A tyrosine on a strand of the target, a luciferase domain-containing protein from Solirubrobacterales, lay where two helices of an 81-residue minibinder met its surface. Beside it, a target loop presented a phenylalanine and a lysine. All structures and outcomes described here were computed, and none came from a binding measurement.

Target sequence: MTETRPAGERIIEEVTSWPGVTAGPGDRGELSLRLGRRELGHLHGDHALHIGFPKTVWHELYDAGRIGYHPVFPGKPGYAARRIETEDDVQDAIALLRLNYDRALARHGLPAEEDHPSTASSDPSRFSGSS

Starting binder: SPEKEFRSDLEEIKGKFVAYVKREGIKDVDKIADEFTTLFQSHADEMLIAYAGDNEEAADKLEKIFDEFVEKQVKEILALA

Predicted complex (target, then binder):
């Protein structure tokens, strides 16, 4: 019997090994992967990556079969989801997160210190998103 | 315009949220406000990336629009109590 680590843990381990990346709880129990204050994407357990892309990049990825529509934004370019079922899906999810990491790194550089300037959540944690 | 489309996406998400609240029969105003905030904040970065990409000035502008929208909607929800 082989004990296989959950897909989410494997993705988190790889992505948090990238300089400046942290993982933290999201508002509805998902796991957020961030470079400084910018979210690269977030995971719903071991079965889905939700992630955004500039619309030109989104179309390239969609046409290549690498992403689908985000379930909250069906039919809307820019919003993406990737189902995670196989090892290839794990590697593809990591690659998708890498695209956003490289973009964020080029735009903002590495964070100098750990900093929690979450502009996406201006509310106190008492409104926090346990689902 | 990108700004107009961004605002339209915000309104569309709100519309889906309102429908959800009605469908589930949620009456607790504090719960509604919390779930609204959580829903919108969980999509903030995706929306900013989709519309602003690498443009920091555009991202800052859209983020302000996002924050003002959420703040206004939360205030209106809480006023129903």
């Amino acid at each position: 019997m082989t004990e296989t680590r959950p897909a989410g843990e494997r993705i988190i381990e790889e992505v948090t090994s990238w300089p400046g990346v942290t993982a933290g709880p999201g508002d509805r129990g998902e796991l957020s992967l961030r470079l400084g204050r910018r979210e690269l994407g977030h995971l719903h357990g071991d079965h889905a990556l939700h992630i955004g892309f500039p619309k030109t990049v989104w179309h390239e990825l969609y046409d290549a079969g690498r992403i689908g529509y985000h379930p909250v934004f069906p039919g809307k370019p820019g919003y993406a989801a990737r189902r995670i079922e196989t090892e290839d899906d794990v590697q593809d999810a990591i690659a998708l997160l890498r695209l956003n990491y490289d973009r964020a790194l080029a735009r903002h550089g590495l964070p100098a210190e750990e900093d929690h300037p979450s502009t996406a959540s201006s509310d106190p944690s008492r409104f926090s998103g346990s689902s | 315009s990108p700004e107009k489309e961004f605002r339209s996406d915000l309104e569309e998400i709100k519309g889906k949220f309102v429908a959800y609240v009605k469908r589930e029969g949620i009456k607790d105003v504090d719960k509604i406000a919390d779930e609204f905030t959580t829903l919108f904040q969980s999509h903030a970065d995706e929306m900013l990336i989709a519309y602003a990409g690498d443009n920091e000035e555009a991202a800052d502008k859209l983020e302000k629009i996002f924050d003002e929208f959420v703040e206004k909607q939360v205030k209106e929800i809480l006023a129903l109590a």

The binder's first helix ran along the target loop carrying F73 and K76, while its second crossed target E39, G52 and that tyrosine, Y79. Each trial was made in the parent, the best design up to that point, and its mutations were carried forward only if they improved on it.

In trial 1, T38→K improved the predicted affinity. On helix 2, the threonine had rested against target D27 and R28, whereas the lysine met only D27. A positive charge probably suited that acidic neighbour, although no salt bridge appeared. K38 was retained.

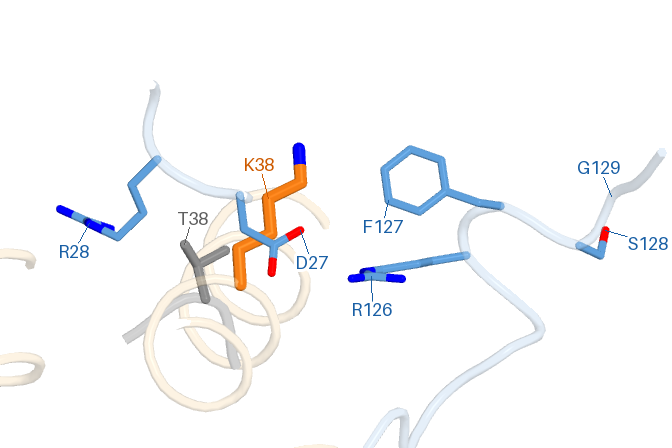
T38→K near target D27 and R28, with the old side chain gray, the new one orange and target residues blue. Here and below, any dashes link polar atoms that lie close in one sampled model; the text counts only contacts that most of the models share.

With E46→N in trial 2, recognition of the target was expected to deteriorate. The helix 2 glutamate had hydrogen-bonded to target H70 and touched Y79. Asparagine instead bonded to the target's G52 backbone and leaned on I51, apparently a poor exchange.

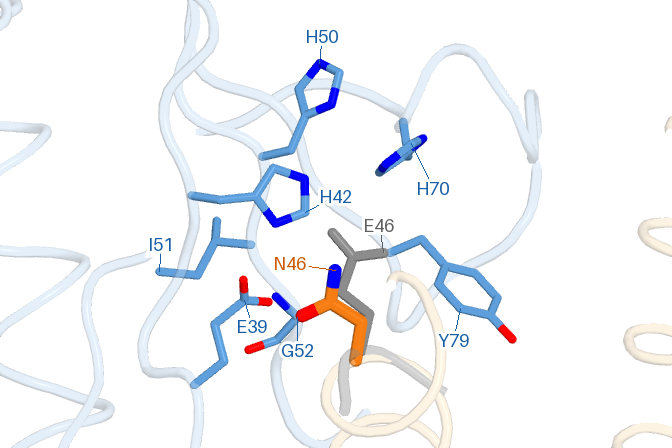
E46→N among target I51, G52, H70 and Y79.

Trial 3, T37→S with I49→L, was predicted to preserve affinity. Binder position 37 made no lasting contact in either form, and leucine lay against target G52, F53 and P54 just as isoleucine had. The two isomers seemed interchangeable there.

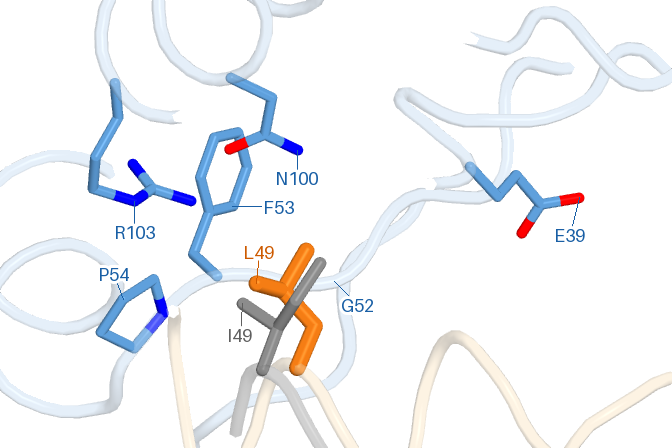
I49→L beside target G52, F53 and P54.

Relative to the parent, D9→N with D67→M made a far poorer predicted binder in trial 4. On helix 1, D9 had formed a salt bridge with target K76 and a hydrogen bond to Y79, while binder D67 had no steady partner. The variant could not be placed reliably on the target. Loss of the charge at position 9 was the likelier cause, though it was not isolated.

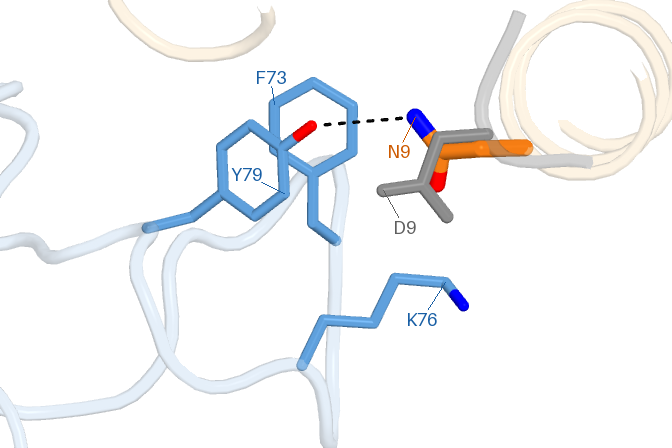
D9→N near target F73, K76 and Y79.

Introduced in trial 5, E12→D and D45→G gave a much improved computed affinity. Binder position 12 kept its salt bridge to target K76. On helix 2, D45 had paired with target R34 and bonded to the backbone of E39, but had also sat near E39's negative charge; glycine only grazed that residue. Relief of this repulsion plausibly outweighed the lost bonds, although neither mutation was tested alone. Both entered the parent.

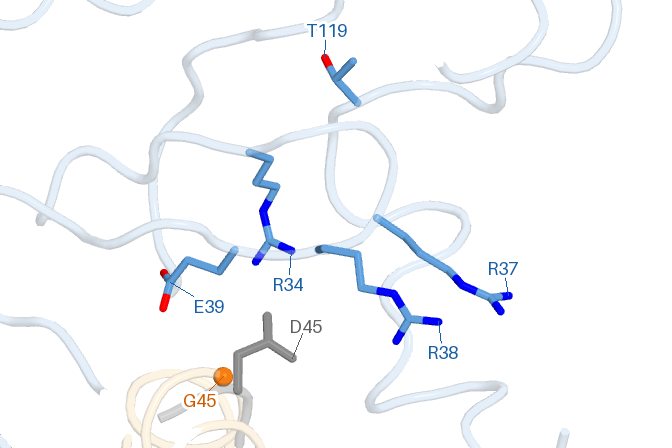
D45→G near target R34 and E39.

When trial 6 combined D9→T and K16→W, modelled recognition deteriorated sharply. No dependable pose remained. Both mutations altered helix 1 attachments to the same target loop, D9 to K76 and K16 to the V72 backbone, so either could have been responsible.

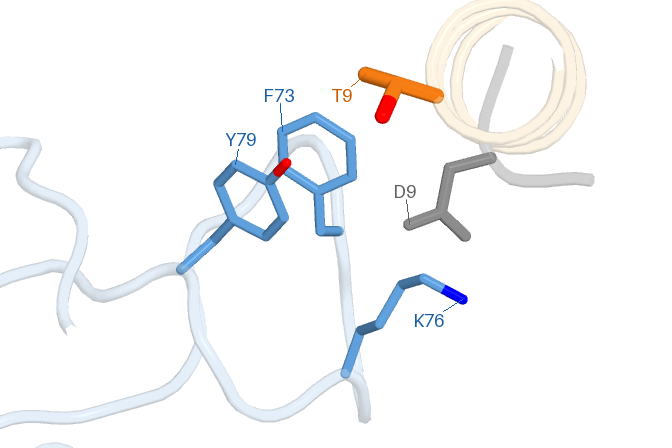
D9→T near target F73, K76 and Y79.

In trial 7, I49→N was predicted to enhance affinity. The helix 2 isoleucine had lain against target G52 and F53. Asparagine kept the G52 contact and added a hydrogen bond to the target's E39 backbone, suggesting that a polar group there had lacked a partner that a hydrocarbon side chain could not supply. N49 was carried forward.

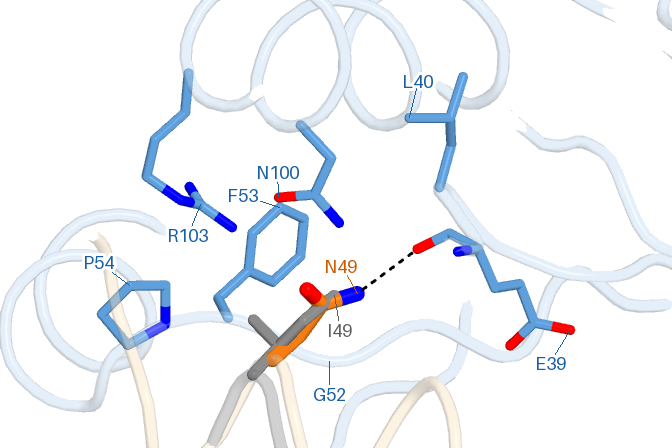
I49→N among target E39, G52 and F53.

D9→S with D67→T made a poorer predicted binder in trial 8. Serine preserved the hydrogen bond to target Y79 but not the salt bridge to K76, which now hydrogen-bonded to binder S8. Position 67 on helix 3 lost only glancing contacts. Neutral hydrogen bonds appeared to replace the charge pair only in part.

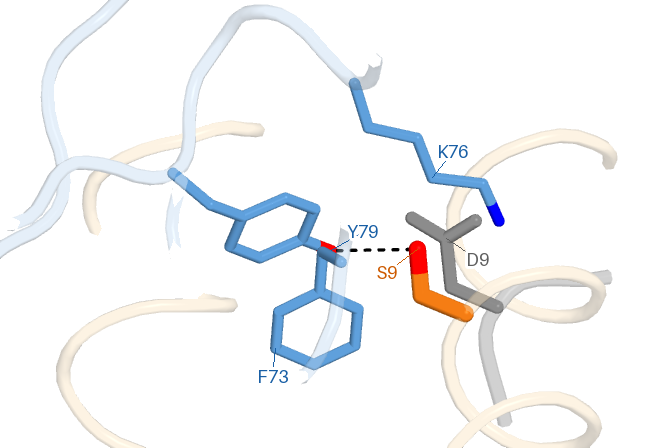
D9→S near target F73, K76 and Y79.

Trial 9 introduced E46→S, and computed affinity was severely compromised. Serine still touched target Y79 but made no bond to H70, presumably being too short to span the gap. The binder also lost contacts with target P124 and F127.

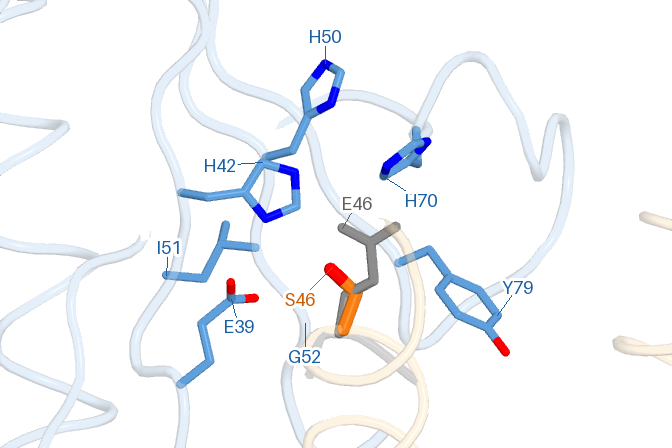
E46→S with target H70 and Y79.

With M47→W and Y51→F in trial 10, recognition was expected to deteriorate greatly. Methionine had rested on target Y79; tryptophan added a hydrogen bond to it and reached F73, while phenylalanine settled against target K55. Elsewhere, binder L39, Q41 and E46 lost contacts. The bulky indole may have displaced helix 2, or the tyrosine hydroxyl may have been missed.

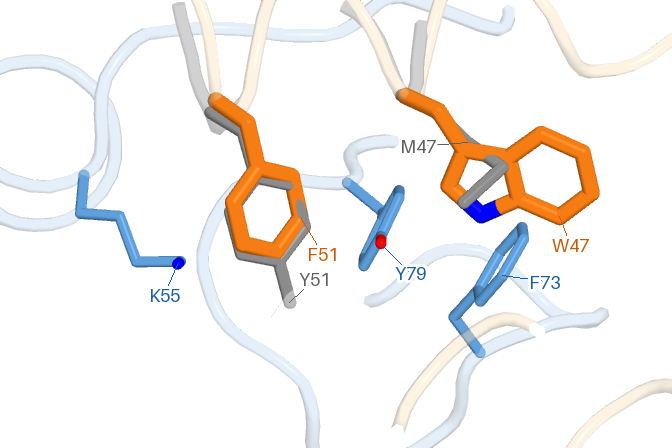
M47→W and Y51→F near target K55, F73 and Y79.

Trial 11, D54→F with E71→L, was predicted to reduce affinity. In the binder's loop, D54 had lain against target R103 and R107, whereas phenylalanine only brushed R107. Binder position 71 had no stable contact either way. Withdrawal from the arginines was a possible cause, but the pair left this unresolved.

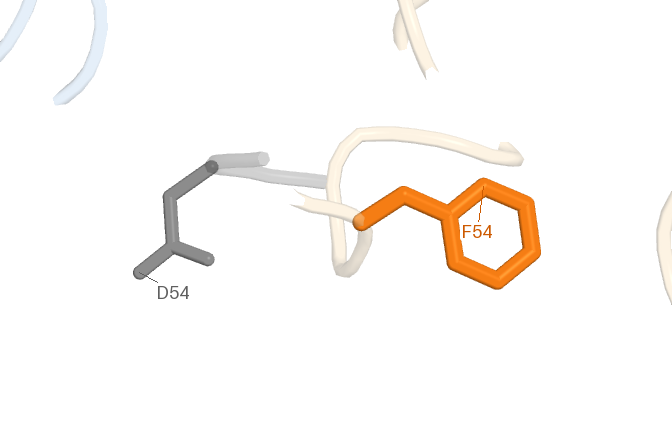
D54→F, with the old binder laid onto the new pose and no target residue close enough to draw.

D60→R with E63→L made a roughly equivalent predicted binder in trial 12. On helix 3, position 60 had no regular partner, while position 63 gave up its salt bridge to target R37, and the pose shifted. That bridge seemed dispensable, at least in this combination.

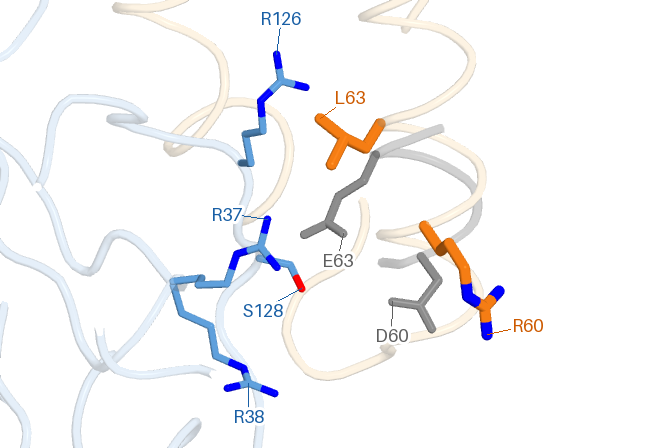
E63→L and D60→R with target R37, R38, R126 and S128.

Introduced in trial 13, N49→E and D54→Q badly compromised modelled affinity. The variant's position on the target became uncertain. Glutamate could not donate the hydrogen bond that asparagine had presumably offered to the target's E39 backbone, and may have been repelled by that residue's charge. Removing an acid beside target R103 and R107 could also have contributed.

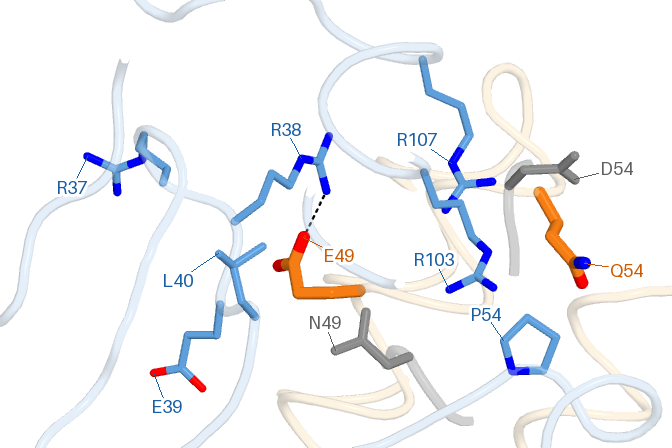
N49→E and D54→Q near target E39, R103 and R107.

When E46→P was made in trial 14, predicted recognition deteriorated. Proline nestled against target H42 and I51 but abandoned H70 and Y79. It may have strained helix 2, but the feature it shared with asparagine and serine at this position was the missing hydrogen bond to target H70.

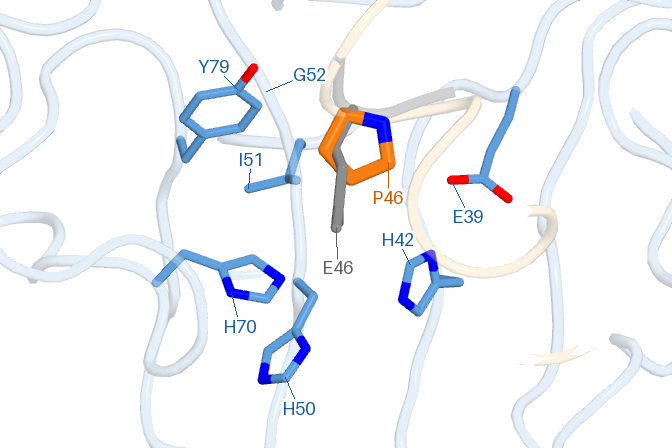
E46→P among target H42, I51, H70 and Y79.

In trial 15, Q41→N with D54→Y was predicted to enhance affinity. On helix 2, glutamine had touched target D27 and bonded to the P124 backbone; the shorter asparagine hydrogen-bonded directly to D27. Tyrosine only skimmed target R107, much as phenylalanine had, and binder M47 regained contact with target F73. The new bond was a plausible source of the gain, though no variant separated the two mutations. Both were kept.

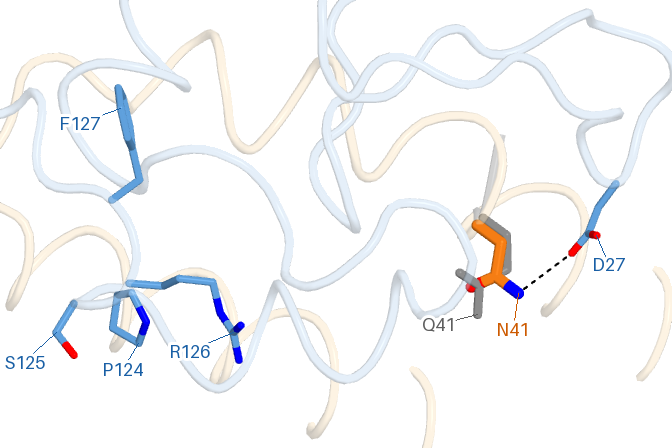
Q41→N near target D27 and P124.

Relative to that parent, Y51→V made a far poorer predicted binder in trial 16. The helix 2 tyrosine had made only light contact with target K55 and Y79, and valine still grazed Y79. Binder N41 lost its bond to target D27, but the local contacts did not explain so large a decline.

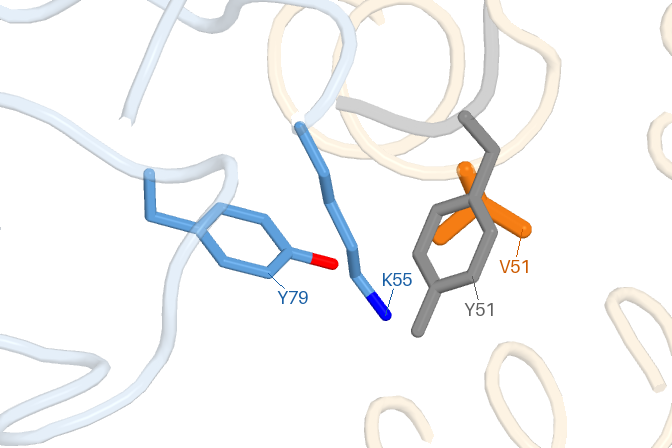
Y51→V beside target K55 and Y79.

Trial 17 introduced H43→N and A44→E, and computed affinity was conserved. Asparagine occupied histidine's place against target V72 and F73, while binder position 44 had no persistent contact before or after. This patch apparently did not require a ring.

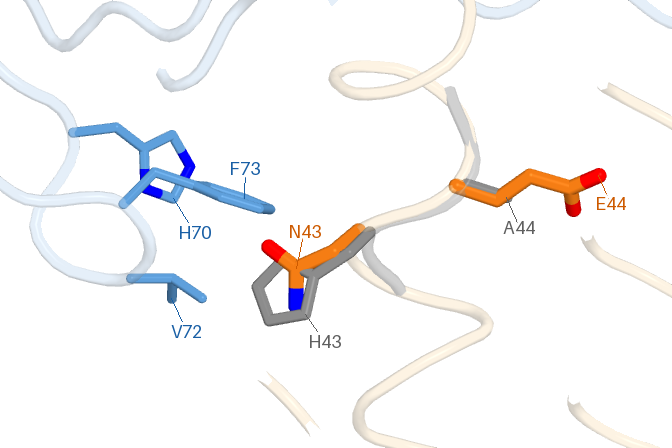
H43→N and A44→E near target H70, V72 and F73.

With N55→D in trial 18, recognition was expected to continue essentially unaltered. Neither side chain at this binder loop position engaged the target steadily, which probably explained why the added charge mattered little.

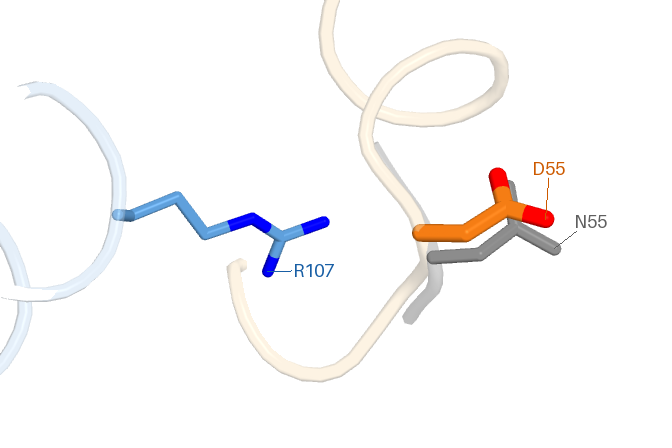
N55→D with target R107.

In trial 19, D9→M was predicted to reduce affinity drastically. No reliable pose emerged, and methionine could supply neither the charge for target K76 nor a comparable hydrogen bond to Y79. This single mutation supported what the paired ones at position 9 had suggested.

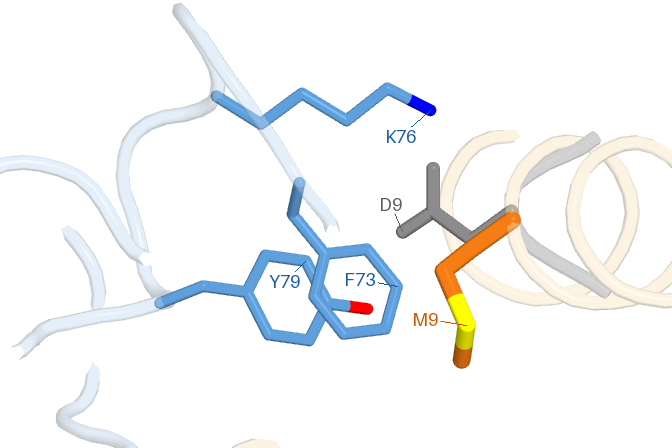
D9→M near target F73, K76 and Y79, with the variant laid onto the parent's pose.

The best design overall was that of trial 15, whose predicted binding was far better than that of the start. It carried E12→D, T38→K, Q41→N, D45→G, I49→N and D54→Y.

Final binder: SPEKEFRSDLEDIKGKFVAYVKREGIKDVDKIADEFTKLFNSHAGEMLNAYAGYNEEAADKLEKIFDEFVEKQVKEILALA

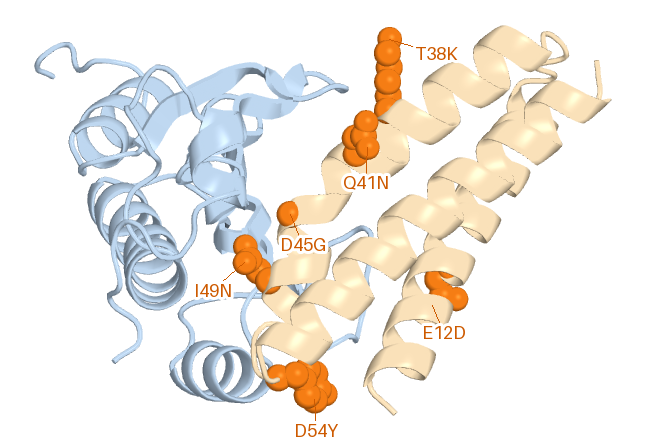
The final complex, with the target pale blue, the binder pale orange and side chains that differ from the start as orange spheres.

The predictions favored two acidic anchors on the binder: aspartate at 9, joining target K76 and Y79, and glutamate at 46, long enough to reach target H70. Every variant that replaced either fared worse. Near target E39 they favored neutral residues, with asparagine at 49 bonding to the backbone and glycine at 45, the latter tested only alongside D12. Facing target D27, they favored lysine at 38 and, in company with Y54, asparagine at 41.

Binder I13, M47 and A50 supplied nonpolar contact with target F73 and Y79, and binder Y51 was best left in place despite its sparse contacts. Binder positions 37, 43, 44, 55, 60 and 63 tolerated the substitutions tried. The predictions argued against neutralizing either anchor, placing an acid beside target E39, or combining tryptophan at 47 with phenylalanine at 51.